The binder covered a patch of Rv1264, a pH-sensitive mycobacterial adenylate cyclase, where strands carrying a group of hydrophobic side chains meet a more polar helical surface. All structures and binding outcomes described here were predicted from models of the complex, and none was measured.

Target sequence: MTTPGPEHRLGRGHHHGARPELDGLEQVEVAVAFVDLAGYSVLTEMCGDHEAAELALRLAEHARRALHPQARLVKTIGDAVMLTADTTDAMLATITALAGHAADEDGFLALRAGIHHGTALRRDGDLYGHAVNIAARITALAGAGHAVLTDPLLPAATRAGVPTTALGPRNLRNISTPIELHSITFTDTRHPHDPICGARIDPATAPAHRHTDTGRWWFCSADCARRFDRATAPATTTAAATTSVTSPAGSALTSRAGGR

Starting design, an 87-residue minibinder: MSKKERFKKKLLEDLDEIEQLLKDDPDGADEALDALAEKIIAAMNSGNKEAVKVLGEVMDVVIPGNDPYFRDEALDLIFERKQEVKQ

The two are predicted to dock like this:
């Protein structure tokens, strides 16, 4: 298992589909992803900055171990990691492996991710441009345990046998055309995640659960179950539970849009 | 208008836009960096090598580091390069 070096000096990365470097700048066609921890702000408030920082470090370690050979960890930003891959298949494989590693760790928070493929500018191992900003912004739209993808990722999802759910078009700041979005679920059928706080739950010992017309939900506490009850109106139809859209959005991802 | 003249006009317009983005963001340069990257990509695609070089120089000043004066330095560089392009 190969772990990239800390400064990513191998990131002179001009070997796969990269255009010629001009003045240390390289135009690349690349998959970009951000992955972060659902419920990180709540953890910081409950357990303090040290415990939260430890989880962020473990996310980065899981990401390093999950890298496909065509994928790289670009950097860490707070509770998030930024990933790049030469292909959409390599990125999806990396994200799937990362989700599996996180699911195997007891007490680890649920992940959420945003994944895009497009043109970016590479400089000193970092990436800049609209492709990076799109990936960062759509990560904020992901529910706990879910990834949000753009259209270029759909063929890779099909090849991997990963079902997708259409979310429809979204307008993003400074992007002239609406972007079609899709969702996939990081499924761990042995350990579902609390839809409110993202905590991984053992169904056998969960303090609370709910049954809706879309399935069963487990919670780390009665408080999360009550929040779920308030966030989901009783439905006479098959309207989806809105757990992924009711997460309070911090503004943290907007600070990462500048090519971090 | 010749290809060379169109390239010069576009570069001057791009530098004006970057200058304004830097002035409009008192705390950072995230929008300016995003715009610089997109303009460099467009310049590479159109074959405007001078624009790639000049915008790349500005980007190097703007990329975050230890320099607390990066904004003033970038604005000075933009002014200097606009004068050179106009010659």
């Amino acid at each position: 298992m190969t772990t990239p070096g800390p400064e990513h000096r191998l990131g002179r990365g001009h070997h796969h589909g990269a255009r010629p470097e001009l003045d240390g700048l390289e135009q690349v066609e690349v998959a970009v992803a951000f992955v972060d921890l659902a419920g990180y702000s709540v953890l910081t408030e409950m357990c303090g900055d040290h415990e939260a920082a430890e989880l962020a470090l473990r996310l980065a370690e899981h990401a390093r171990r999950a890298l496909h050979p065509q994928a790289r960890l670009v950097k860490t930003i707070g509770d998030a990691v930024m990933l790049t891959a030469d292909t959409t298949d390599a990125m999806l494989a990396t994200i799937t492996a990362l989700a599996g590693h996180a699911a195997d760790e007891d007490g680890f928070l649920a992940l959420r991710a945003g994944i895009h493929h497009g043109t970016a500018l590479r400089r000193d191992g970092d990436l800049y441009g609209h492709a990076v900003n799109i990936a960062a912004r759509i990560t904020a739209l992901a529910g706990a345990g879910h990834a949000v993808l753009t259209d270029p990722l759909l063929p890779a999802a099909t090849r991997a046998g990963v079902p997708t759910t259409a979310l429809g078009p979204r307008n993003l700041r400074n992007i002239s055309t609406p972007i079609e979005l899709h969702s996939i679920t990081f499924t761990d059928t042995r350990h579902p995640h609390d839809p409110i706080c993202g905590a991984r739950i053992d169904p056998a010992t969960a303090p609370a659960h709910r049954h809706t017309d879309t399935g069963r939900w487990w919670f780390c506490s009665a408080d999360c179950a009550r929040r779920f009850d308030r966030a989901t109106a009783p439905a006479t139809t098959t309207a989806a539970a809105t757990t992924s859209v009711t997460s309070p959005a911090g503004s943290a991802l907007t600070s990462r849009a500048g090519g971090r | 208008m010749s290809k060379k003249e169109r390239f010069k006009k576009k570069l001057l317009e791009d530098l004006d836009e970057i200058e304004q983005l830097l002035k409009d963001d008192p705390d950072g340069a995230d929008e300016a960096l995003d715009a610089l990257a997109e303009k460099i990509i467009a310049a590479m695609n159109s074959g405007n090598k001078e624009a790639v070089k000049v915008l790349g120089e500005v980007m190097d000043v703007v990329i975050p580091g230890n320099d607390p004066y990066f904004r003033d330095e970038a604005l000075d560089l933009i002014f200097e390069r606009k004068q050179e392009v106009k010659q």

The target's L121 and Y128 lay at the center of the patch. Against one or both sat the binder's A37, I40, I41 and M44 from helix 2, M59 from helix 3, and I63 from the following loop. Around them, binder D34 and E38 hydrogen-bonded to target H130, binder N45 hydrogen-bonded to target Q27, and binder D60 formed a salt bridge with target R123. Every mutation below was made in the binder.

## Variant 1: I41Y and M59Y

With I41Y and M59Y, predicted affinity fell far below that of the starting design. I41 had rested on target T119, A120 and L121, and M59 on L121 and Y128. The variant could not be placed reliably on the target. Two bulky aromatic rings may have crowded the central patch, although their effects could not be separated.

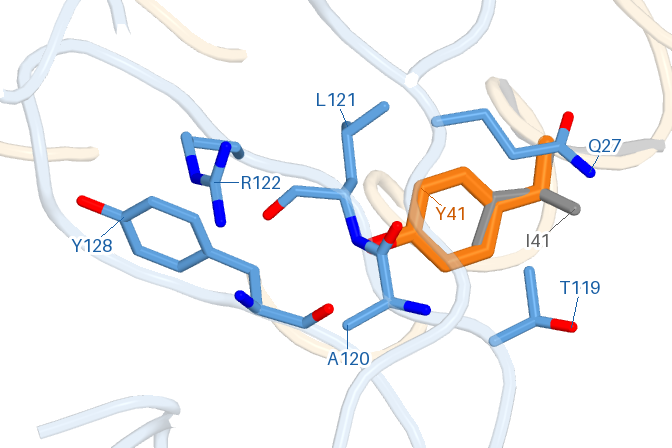
I41Y laid onto the earlier pose near target T119, A120 and L121, with the old side chain gray, the new one orange and target residues blue. Dashes in these pictures mark polar contacts in a single prediction; only those that persist from model to model count as bonds in the text.

## Variant 2: I41V and N45L

The combination of I41V and N45L ranked far lower than the starting design, and its binding position was uncertain. Valine shortened the side chain that had met the target's T119 to L121 strand, while leucine could not make the hydrogen bond from N45 to target Q27. Either loss could have mattered.

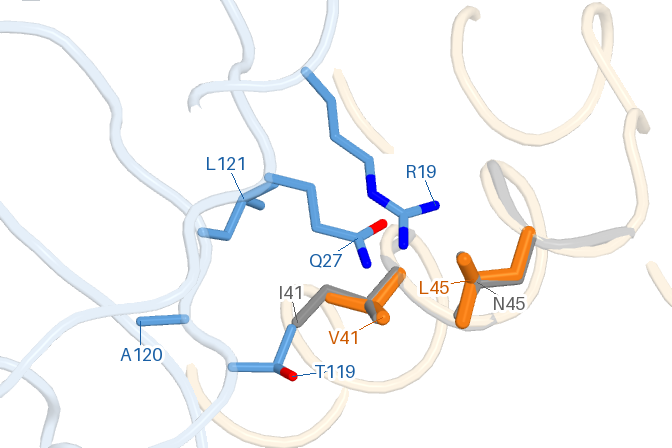
I41V and N45L laid onto the earlier pose, with target Q27, T119, A120 and L121.

## Variant 3: M59F

M59F alone was strongly disfavored by the calculation. Methionine had fitted against target L121 and Y128, whereas phenylalanine gave no dependable model of the complex. Both are hydrophobic, so shape was the likely problem: a flexible chain can settle into spaces that a rigid ring cannot.

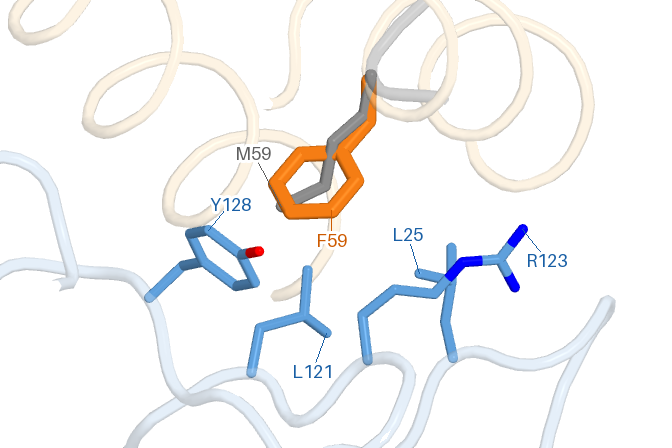
M59F laid onto the earlier pose near target L121, R123 and Y128.

## Variant 4: I40E and I63A

Predicted affinity decreased sharply with I40E and I63A. The two isoleucines had covered target L121 and Y128, respectively, and no convincing arrangement emerged without them. Placing a charge beside a leucine and trimming away the contact with a tyrosine were both plausible causes.

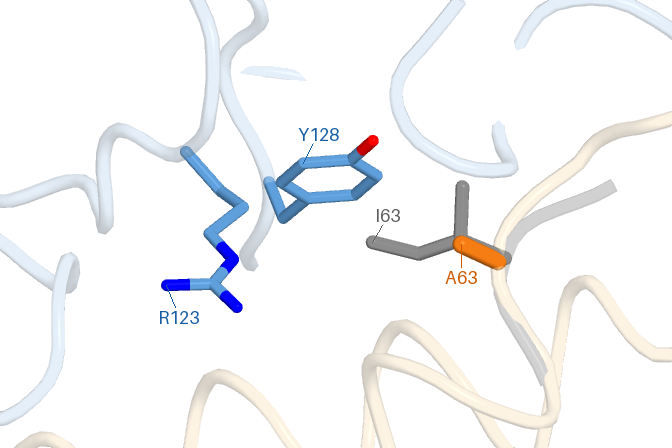
I63A laid onto the earlier pose beside target R123 and Y128.

## Variant 5: D60P

D60P was computed to be highly unfavorable. The salt bridge with target R123 gave way to simple contact between proline and that arginine, and the binder shifted. Besides removing the charge, proline may have disturbed helix 3, since it lacks the backbone hydrogen that helices normally use.

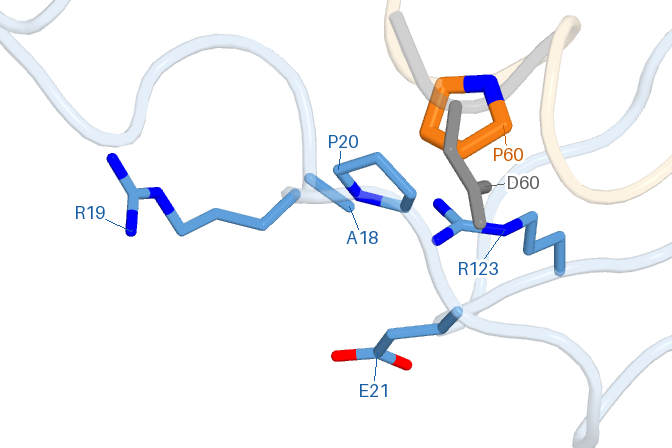
D60P near target E21 and R123, with the old binder laid onto the new pose.

## Variant 6: D60L

For D60L, predicted affinity was lower than for the starting design. The binder moved, and leucine lay against target E21 and L22 instead of pairing with R123. Because leucine suits helices well, this decline suggested that the lost salt bridge mattered in its own right.

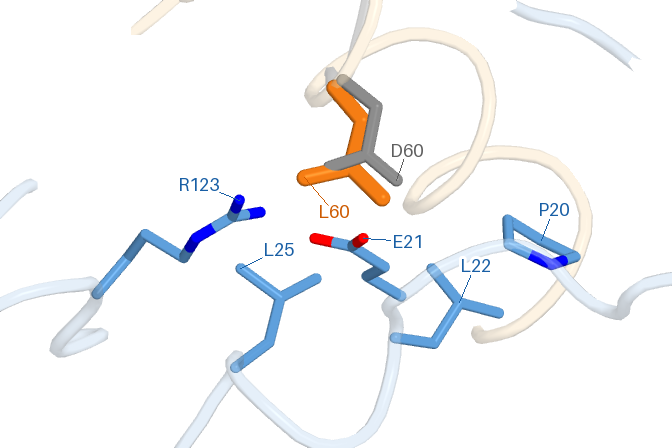
D60L with target E21, L22 and R123, the old binder laid onto the new pose.

## Variant 7: D60E

D60E left predicted affinity essentially unchanged. Glutamate preserved the salt bridge with target R123, and its backbone hydrogen-bonded to target R12. In a shifted pose, binder L33 also reached target Y128 and binder I63 reached R123, with no net benefit. Negative charge appeared more important here than side-chain length. The starting design remained the best design so far.

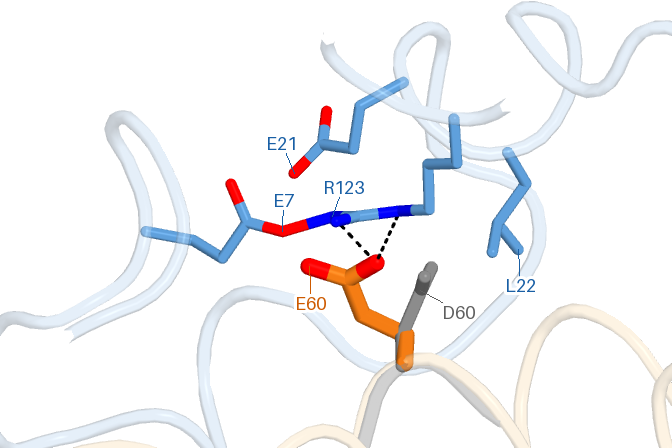
D60E near target E21, L22 and R123, with the old binder laid onto the new pose.

## Variant 8: D34R and I41T

Together, D34R and I41T ranked much lower, leaving the binder's placement unresolved. D34 had hydrogen-bonded to target H130 and N133, and arginine reversed its charge while adding length. Threonine put a smaller, polar group where I41 had met target L121. The variant did not reveal which mutation cost more.

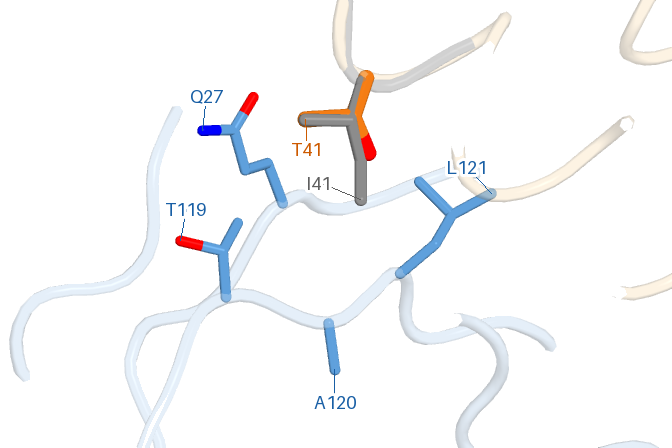
I41T laid onto the earlier pose beside target T119, A120 and L121.

## Variant 9: L33Y and K53N

The calculation heavily disfavored L33Y with K53N. Neither L33 in helix 2 nor K53 in helix 3 had touched the target consistently, yet the variant yielded no trustworthy pose. The known contacts did not explain this result.

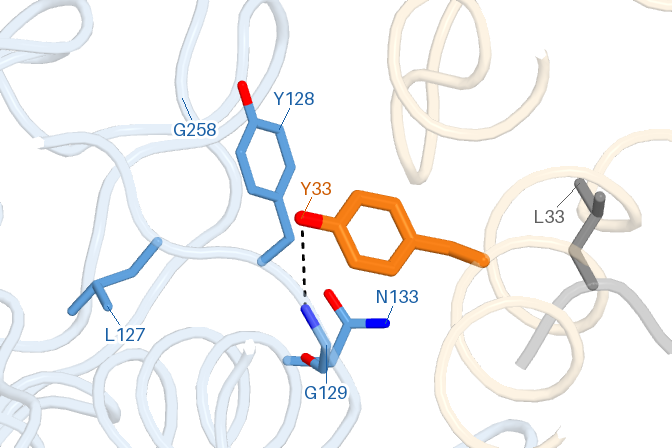
L33Y shown with target L127, Y128, G129 and N133.

## Variant 10: I40Y

I40Y brought a large decrease in predicted affinity. Isoleucine had sat against target L121, and with tyrosine the complex could not be modeled with confidence. As at binder position 59, an aromatic ring seemed a poor fit where an aliphatic side chain had met this leucine.

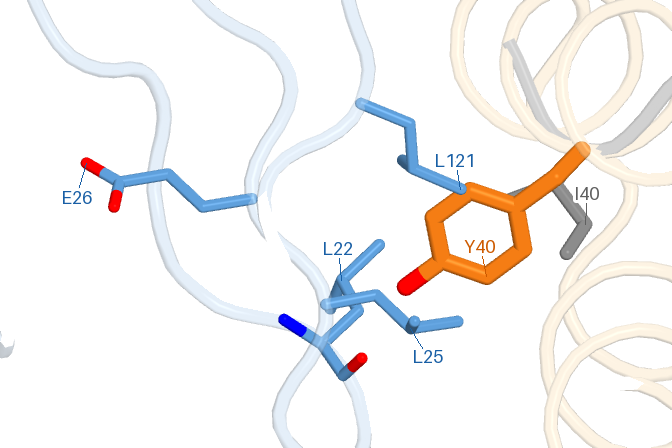
I40Y laid onto the earlier pose near target L22, L25 and L121.

## Variant 11: K4E and D34E

With K4E and D34E, predicted affinity increased. Position 4 in helix 1 made no lasting target contact before or after. In a shifted pose, E34 kept side-chain hydrogen bonds to target H130 and N133, lay against both and G129, and added a salt bridge with target R137. It no longer bonded to the H130 backbone.

The longer reach of glutamate offered a plausible explanation, but neither mutation was tested alone. Both were carried forward in the new best design so far.

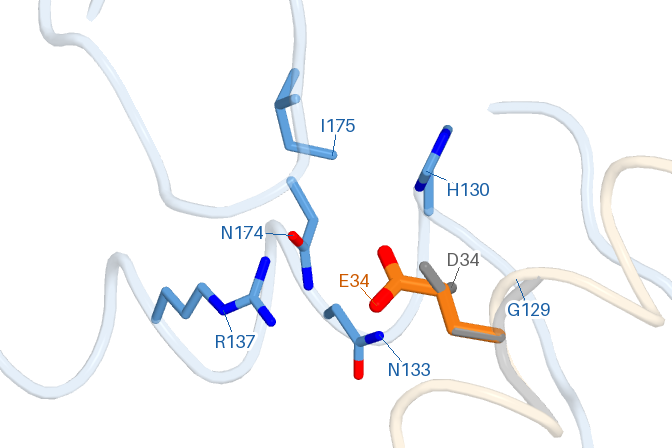
D34E with target G129, H130, N133 and R137, the old binder laid onto the new pose.

## Variant 12: E31D and I63R

Adding E31D and I63R made predicted affinity far lower. In the best design so far, E31 in helix 2 formed a salt bridge with target R173, but here D31 merely touched it. The binder adopted a different pose, in which R63 left target Y128, paired with D36, hydrogen-bonded to the T139 backbone and pressed against the like-charged R112. These new contacts apparently did not make up for the original arrangement.

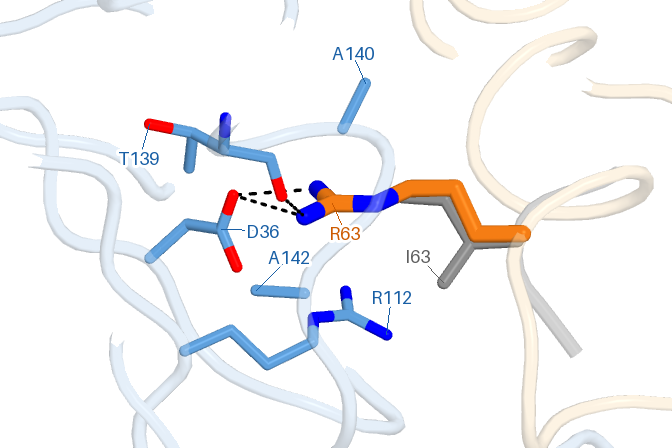
I63R among target D36, R112 and T139, with the old binder laid onto the new pose.

## Variant 13: I63R and R71Y

I63R paired with R71Y ranked lower than the best design so far. R63 stayed on target Y128 and formed a salt bridge with D124, but it also lay against the positively charged R123. Position 71 in helix 4 had no consistent target contact with either side chain. Repulsion from R123 may have outweighed the new pairing, though an indirect effect of R71Y remained possible.

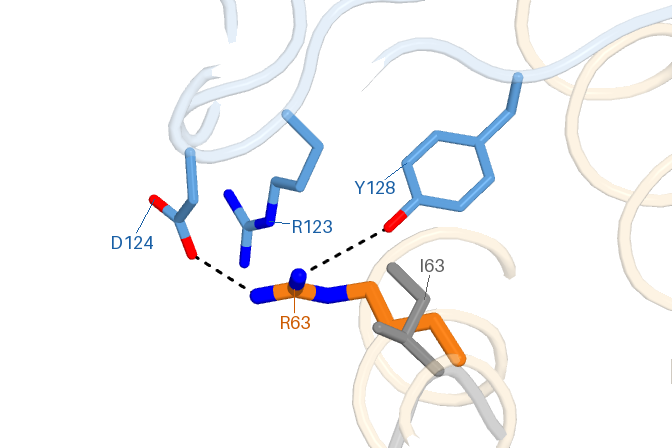
I63R beside target R123, D124 and Y128, with the old binder laid onto the new pose.

## Variant 14: E31D

On its own, E31D was computed to be favorable. Aspartate retained the salt bridge with target R173 and added a hydrogen bond to N174, while binder E34 also gained contact and a hydrogen bond with N174. The shorter side chain seemed to let both acids engage this target loop. The result also pointed to I63R as the damaging mutation in variant 12. E31D was retained in the best design so far.

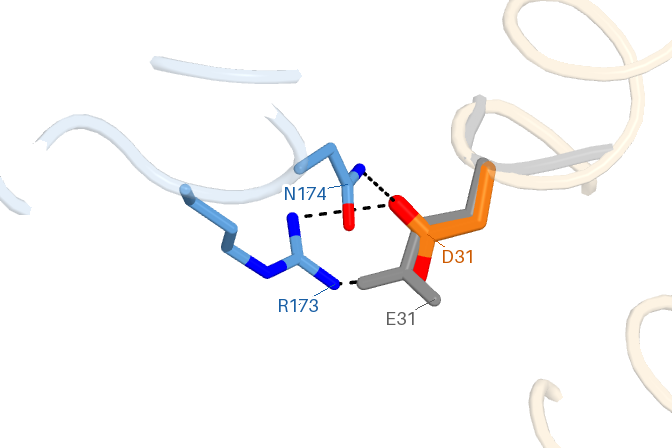
E31D with target R173 and N174, the old binder laid onto the new pose.

## Variant 15: P64D

P64D ranked about level with the best design so far. Neither proline nor aspartate at this loop position held a contact with the target. Binder I41 newly touched target Q27, without evident benefit, and the mutation was not carried forward.

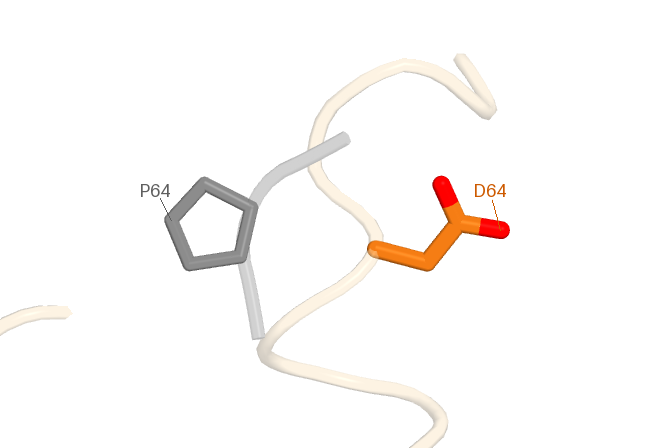
P64D with the old binder laid onto the new pose and no target residue close enough to draw.

## What the target wants

The best design overall was variant 14, which carried K4E, E31D and D34E. It ranked higher than the starting design, and its interface was modeled with confidence.

Final design: MSKEERFKKKLLEDLDEIEQLLKDDPDGADDALEALAEKIIAAMNSGNKEAVKVLGEVMDVVIPGNDPYFRDEALDLIFERKQEVKQ

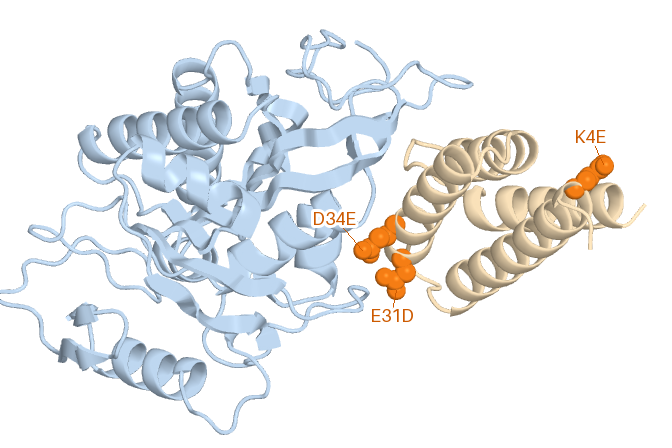
The whole final complex, with the target pale blue, the binder pale orange and side chains that differ from the start shown as orange spheres.

The predictions favored keeping an aliphatic surface over target L25, L121 and Y128, supplied by binder A37, I40, I41, M44, M59 and I63. Single aromatic substitutions at positions 40 and 59 were strongly disfavored. Every variant altering I41 or I63 also ranked lower, though each included a second mutation. A37 and M44 were never varied.

Around that center, the predictions favored acidic side chains facing the target's arginines: aspartate at 31 for R173 and N174, aspartate or glutamate at 60 for R123, and probably glutamate at 34 for R137, H130 and N133. E38, also never varied, retained its hydrogen bond to the H130 backbone. The calculations argued against aromatic bulk beside target L121, removing the negative charge at binder position 60, and placing arginine at binder position 63.